The target is a Clr5 domain-containing protein from Hypoxylaceae, possibly just one domain of it.

Target sequence: MEAIQPPETVPTSDTRMTSMIEYRIPSYLVNPENLIRVLRENFQDNYRVKVRNDNYSISTPRKLTKSELIMCH

Starting nanobody, numbered sequentially along the chain: QVQLQESGGGLVQAGDSLRLSCTTSGSTSNIIIMGWFRQAPGEEREFGASINTVGSTRYADSVKGRFTISRDNAKNTVYLQMNSLKAEDTAVYYCAAVRVTGSTLTIEMDYWGQGTQVTVSS

In silico complex, binder last:
Amino acid sequence: MEAIQPPETVPTSDTRMTSMIEYRIPSYLVNPENLIRVLRENFQDNYRVKVRNDNYSISTPRKLTKSELIMCH
Amino acid sequence: QVQLQESGGGLVQAGDSLRLSCTTSGSTSNIIIMGWFRQAPGEEREFGASINTVGSTRYADSVKGRFTISRDNAKNTVYLQMNSLKAEDTAVYYCAAVRVTGSTLTIEMDYWGQGTQVTVSS
Repeated sequence: MEAIQPPETVPTSDTRMTSMIEYRIPSYLVNPENLIRVLRENFQDNYRVKVRNDNYSISTPRKLTKSELIMCH
Repeated sequence: QVQLQESGGGLVQAGDSLRLSCTTSGSTSNIIIMGWFRQAPGEEREFGASINTVGSTRYADSVKGRFTISRDNAKNTVYLQMNSLKAEDTAVYYCAAVRVTGSTLTIEMDYWGQGTQVTVSS
């Protein structure tokens, strides 16, 4: 999360190199504090979350497992 | 797939209680979260409450303390107990379910019931 860079001129940490995937989770499925905790536990700083009205847009090296998604609730 | 059938709606007075039920059928084994949404005339559908497979619950601020979501796995049924009803609780209440398949951990889709009308007169 710390490596916010100008467009197109600097590689971010290793996230662009490791094939991050982006997916959306409806906001009613998750408690935001639990979501961040689960993401930090599994990916440390190697994740991105964007807040939208009805969704969280999440970027991680792999999709959350079913059990991890349940723990985000 | 998954079929959701709501029941228990009706006309009640402010201050009354009402219990909604949502029975699931079909391919229910991978449903991880069930919940209730509501939609008042002219408004967008809003989240009310949800419950996951381990019993953890969530509530919108507008209903917290008055509504309780629960489930009975033996009956494949989720309930919404609505206490201290107010006129602003008048809406169509929708049951929803989220199913996740195991092989790719793909969230397949939100499944929705047809809705049940709750009308609270003052």

All structures and binding changes here are computational predictions, unconfirmed by measurement.

## Step 1: Position 100

What does Val100Thr do in the starting nanobody's CDR3?

Result: Predicted binding is about the same. The more polar threonine only grazes target Lys66, which valine rests against. Binder Met109 gains contact with target Pro26, while binder Asp110 loses its hydrogen bond to target Tyr28. The starting design remains the parent, the design each mutation is made on and compared with.

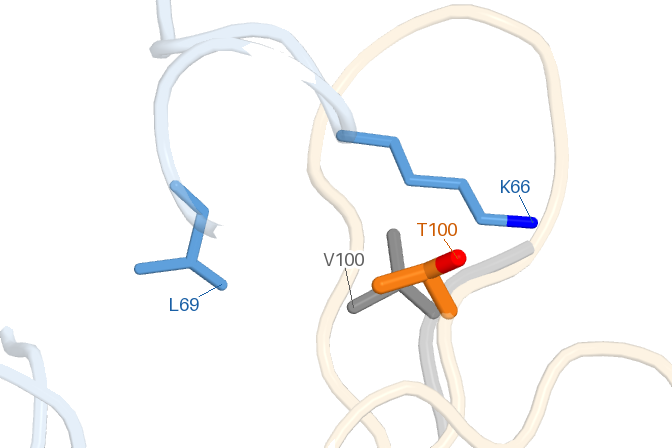
Val100Thr near target Lys66 and Leu69, with the old side chain gray, the new one orange and target residues blue. In every panel, a dashed line is a polar contact in that particular model; the text counts only contacts that most of the models share.

## Step 2: Position 54

How does Val54Phe in CDR2 fare?

Result: Predicted affinity hardly moves. The larger ring lies against target Ile70, which valine scarcely reaches, and binder Met109 meets target Tyr28. Binder Asp110 again loses its hydrogen bond, so gains and losses may cancel. The parent stays.

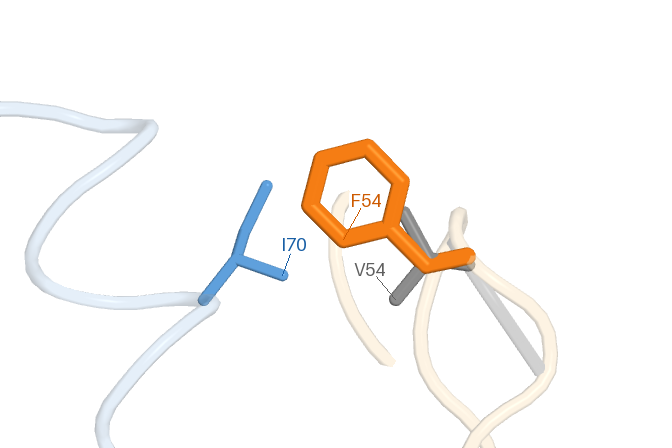
Val54Phe beside target Ile70.

## Step 3: Positions 57 and 58

What follows from Thr57His/Arg58Thr in CDR2?

Result: Predicted binding is essentially unchanged, and neither mutation is kept. Either residue at 57 only brushes target His73. Thr58 gives up arginine's hydrogen bonds to the backbone of target Tyr28 and Val30, suggesting that these are dispensable here.

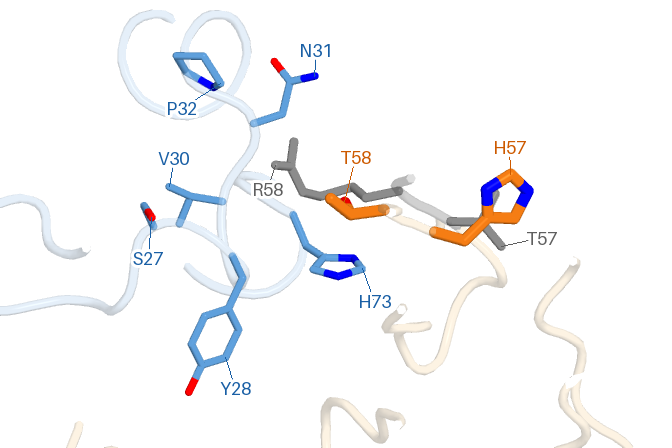
Thr57His/Arg58Thr with target Tyr28, Val30 and His73.

## Step 4: Position 106

What happens with Thr106Asp in CDR3?

Result: The variant is predicted to bind more tightly and becomes the parent. Threonine hardly reaches target Lys63, whereas the negatively charged aspartate forms a salt bridge with it, a likely source of the gain. Binder Val54 also settles against target Ile70, and binder Ser56 adds a hydrogen bond to target His73.

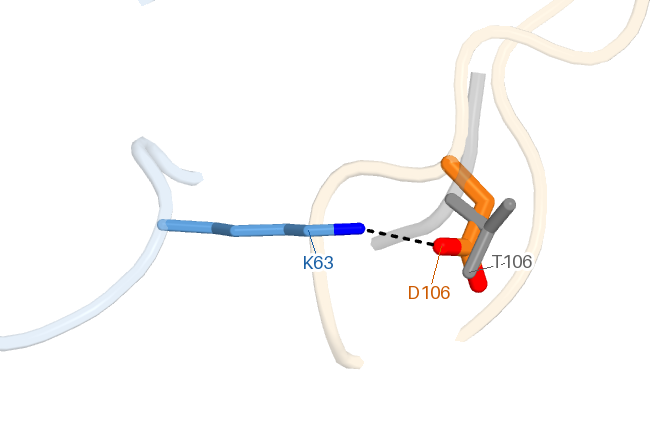
Thr106Asp beside target Lys63.

## Step 5: Positions 52 and 58

How does the new parent respond to Asn52Leu/Arg58Thr in CDR2?

Result: Predicted affinity falls sharply, and the pair is dropped. The model cannot place the variant reliably, so its contacts are unknown. The parent's Asn52 hydrogen-bonds to the backbone of target Ile70, which leucine's side chain cannot do. Since Thr58 was tolerated in step 3, Leu52 is the likelier cause.

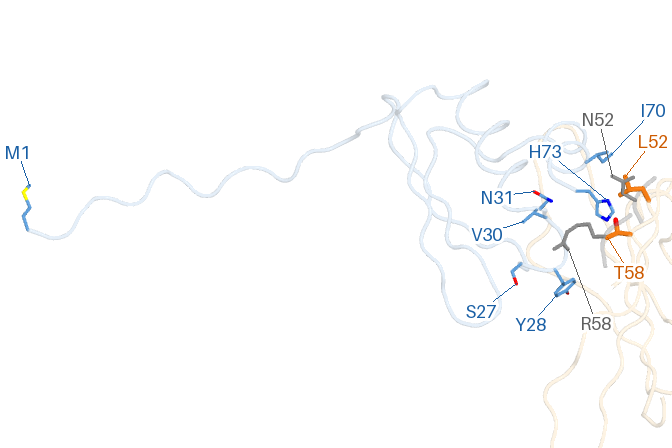
Asn52Leu/Arg58Thr with target Tyr28, Val30, Ile70 and His73.

## Step 6: Positions 50 and 110

What comes of Ser50Arg/Asp110Glu, in CDR2 and CDR3?

Result: Predicted binding is weaker, so the parent stays. No dependable pose emerges. In the parent, Ser50 hydrogen-bonds to target His73 and Asp110 to target Tyr28. Longer side chains may not fit these spots, but the two effects cannot be separated.

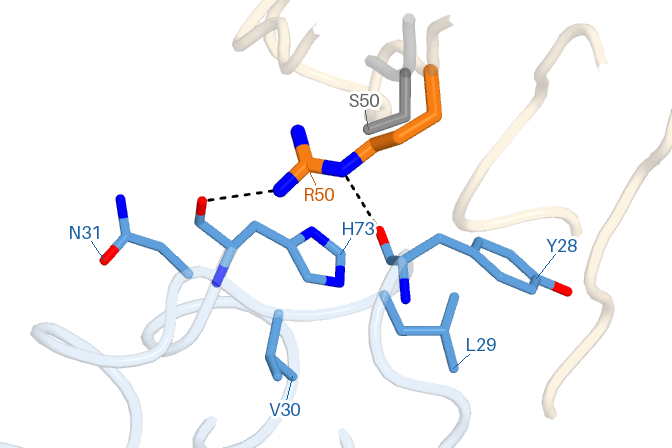
Ser50Arg near target Tyr28, Val30 and His73.

## Step 7: Position 52

What does Asn52Ile do on its own?

Result: The variant is less likely to bind, by the model, and is discarded. Its placement is uncertain. Like leucine, isoleucine is hydrophobic and cannot replace asparagine's hydrogen bond to the target Ile70 backbone, hinting that this spot beside target His73 prefers a polar residue.

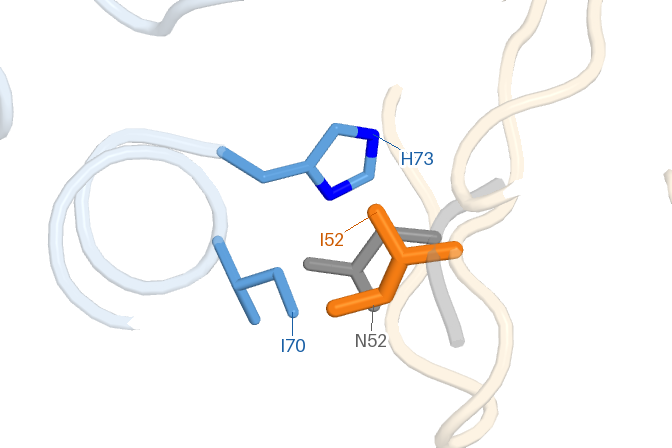
Asn52Ile between target Ile70 and His73.

## Step 8: Positions 50 and 105

How does Ser50Val/Leu105Tyr, in CDR2 and CDR3, turn out?

Result: Predicted binding is much weaker, and the parent stands. The modelled complex is too uncertain to read. Valine lacks the hydroxyl that bonds to target His73, and tyrosine may be too large for Leu105's place among target Tyr23, Ile25, Leu64 and Leu69.

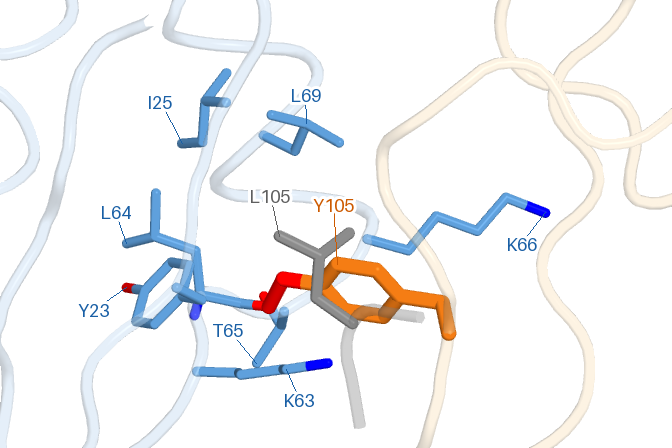
Leu105Tyr with target Tyr23, Ile25, Leu64 and Leu69.

## Step 9: Positions 50 and 105

And what about Ser50Lys/Leu105Glu?

Result: Predicted affinity drops steeply, and both mutations are left behind. Again there is no trustworthy pose. Glutamate would bring charge to the target's hydrophobic patch, while lysine could crowd target His73. Either might account for the loss.

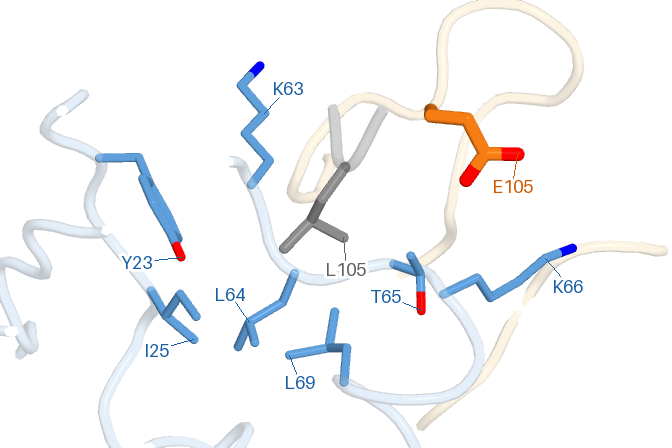
Leu105Glu with target Tyr23, Ile25, Leu64 and Leu69.

## Step 10: Positions 107 and 110

What is the effect of Ile107Met/Asp110Phe in CDR3?

Result: This design is predicted to bind more weakly and is set aside. Ile107 lightly touches target Arg24, Pro26, Leu29 and Leu69, and Asp110 hydrogen-bonds to target Tyr28, but neither replacement holds a consistent contact. Binder Ser56 also loses a hydrogen bond to target His73, and binder Val98 leaves Tyr28, suggesting a wider disturbance.

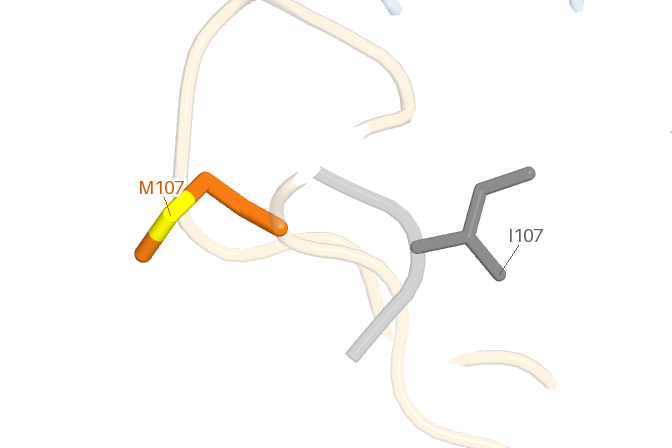
Ile107Met, with the old binder laid onto the new pose and no target residue near enough to draw.

## Step 11: Positions 50 and 58

Where does Ser50Val/Arg58Tyr in CDR2 lead?

Result: By the model, binding becomes far less likely, so the parent is retained. The variant's position is unresolved. It lacks both the serine that bonds to target His73 and the arginine that bonds to the target Tyr28 backbone. Val50 recurs from step 8, which casts suspicion on it without isolating it.

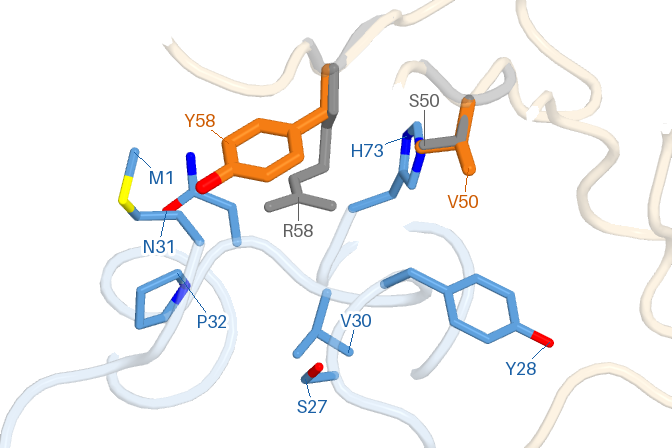
Ser50Val/Arg58Tyr laid onto the parent's pose, near target Tyr28, Val30 and His73.

## Step 12: Positions 52 and 98

What does Asn52Ser/Val98Ala, in CDR2 and CDR3, bring?

Result: Predicted affinity rises greatly, making this the parent. Ser52 stays against target His73 but loses the bond to the target Ile70 backbone, so that bond is apparently not essential. Ala98 only skims target Leu29, where valine leaned on both Leu29 and Tyr28.

Elsewhere, the backbones of binder Ser29 and Thr104 gain hydrogen bonds to target Lys66 and Lys63, respectively, and binder Asp106 bonds to the target Arg24 backbone. Some contacts with target Leu64, Lys66 and Leu69 disappear. Smaller side chains may let the loops reseat, though neither mutation can be credited alone.

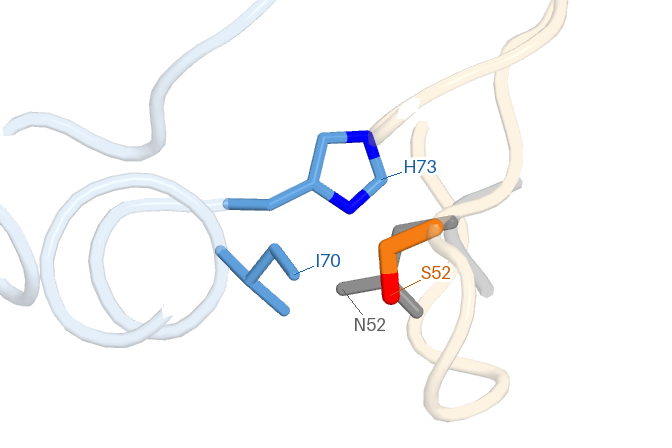
Asn52Ser beside target Ile70 and His73.

## Step 13: Positions 50 and 102

How does Ser50Thr/Gly102Asp, in CDR2 and CDR3, compare?

Result: Predicted binding is stronger, and both mutations enter the parent. Threonine keeps serine's hydrogen bonds to target His73 and the target Tyr28 backbone. Unlike glycine, Asp102 engages the target, bonding to Lys63 through its own backbone, and its charge may also suit that lysine. Binder Asp106 stops resting against target Arg24. Each mutation's share is unknown.

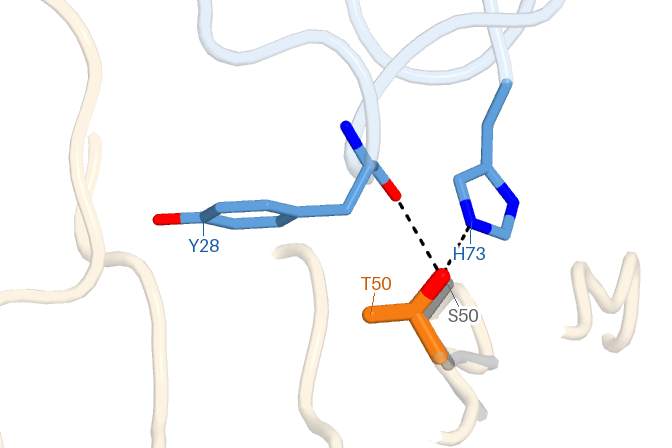
Ser50Thr with target Tyr28 and His73.

## Step 14: Positions 52 and 105

What results from Ser52Asn/Leu105Thr, in CDR2 and CDR3?

Result: Predicted affinity falls, and the pair is not kept. Asparagine restores the bond to the target Ile70 backbone, and binder Ser56 gains one to the target His73 backbone. Thr105, however, makes only glancing contact with target Tyr23, where leucine sat snugly. Lost hydrophobic contact or added bulk at 52 may outweigh the new bonds.

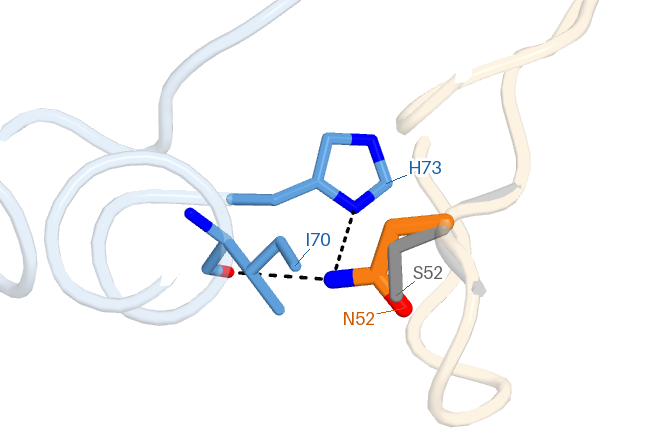
Ser52Asn beside target Ile70 and His73.

## Step 15: Positions 54 and 104

How does the parent take Val54Trp/Thr104Trp, in CDR2 and CDR3?

Result: The variant is predicted to bind much more weakly and is dropped. Trp54 spreads from target Ile70 onto Ser67 and Met71. Trp104 lies against target Lys63 and Leu64 but loses the backbone hydrogen bond to Lys63. Binder Asn30, Val100 and Ile107 lose their contacts with target Lys66, Leu69 and Ile25, respectively, so the bulky rings probably displace the loops.

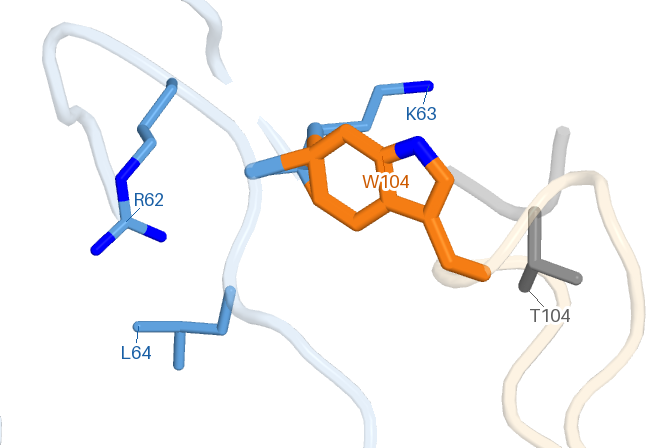
Thr104Trp near target Arg62, Lys63 and Leu64.

## Step 16: Position 52

What does Ser52Ala alone do in CDR2?

Result: Predicted binding is far weaker, so serine stays. Both residues rest against target His73, and the contacts do not explain the loss. Because only a hydroxyl is removed, that polar group appears to matter.

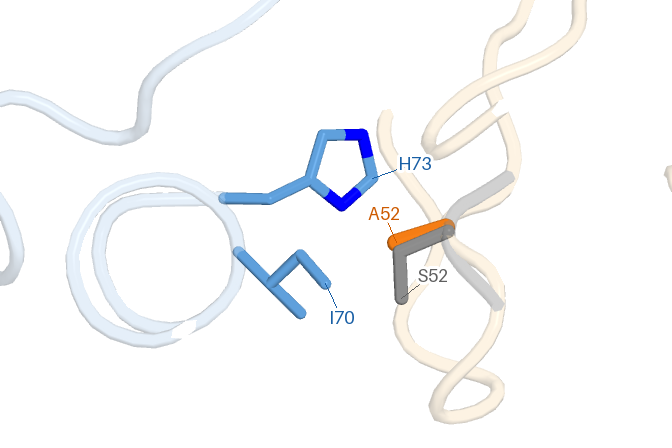
Ser52Ala beside target Ile70 and His73.

## Step 17: Position 30

What happens with Asn30Glu in CDR1?

Result: Predicted affinity holds about level, and the parent is kept. Despite its opposite charge, glutamate only brushes target Lys66, losing asparagine's hydrogen bond to it. Binder Asp106 regains contact with target Arg24.

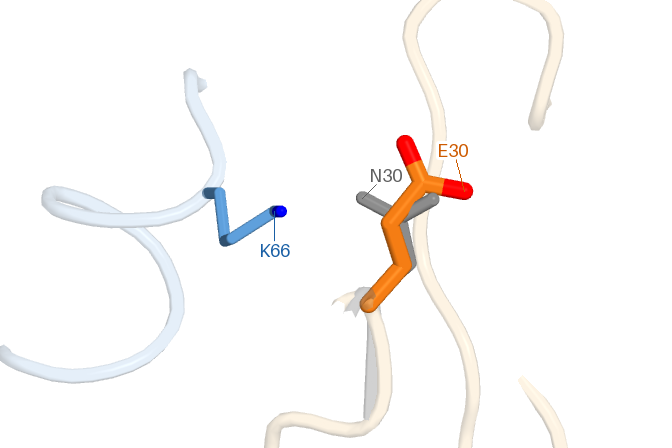
Asn30Glu beside target Lys66.

## The final design

The best design comes from step 13 and carries Ser50Thr/Asn52Ser/Val98Ala/Gly102Asp/Thr106Asp. It is predicted to bind much more tightly than the start, with a confidently modelled interface.

Final sequence: QVQLQESGGGLVQAGDSLRLSCTTSGSTSNIIIMGWFRQAPGEEREFGATISTVGSTRYADSVKGRFTISRDNAKNTVYLQMNSLKAEDTAVYYCAAARVTDSTLDIEMDYWGQGTQVTVSS

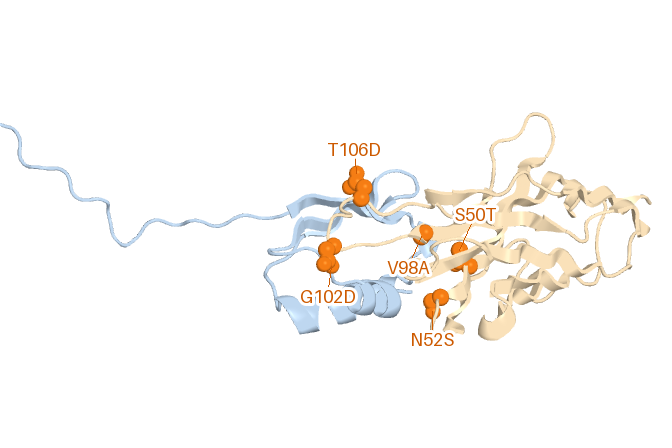
The final complex, with the target pale blue, the binder pale orange and the mutated side chains as orange spheres.

## What does this target want from a binder?

Around target His73, the predictions favor small hydroxyl-bearing residues: Thr or Ser at binder position 50 and Ser at 52, alongside Ser56. Near target Lys63, they favor an acidic CDR3. Asp106 helps on its own, first pairing with that lysine and later bonding to the target Arg24 backbone, while the backbones of binder Thr101, Asp102 and Thr104 end up holding Lys63. Ala98 and Asp102 each arrive with a partner, so their individual value is uncertain.

Hydrophobic residues carry much of the remaining modelled interface. Binder Leu105 meets target Tyr23, and binder Ile107 covers target Ile25, Leu29 and Leu69. Binder Phe37, Phe47 and Met109 surround target Tyr28, while binder Ile32 and Val54 rest on target Ile70.

The predictions argue against hydrophobic residues at binder position 52, even alanine. On evidence from paired mutations only, they also disfavor valine or long basic residues at 50, replacing Leu105, combining Met107 with Phe110, and tryptophans at both 54 and 104. Extra contact area alone does not ensure stronger predicted binding.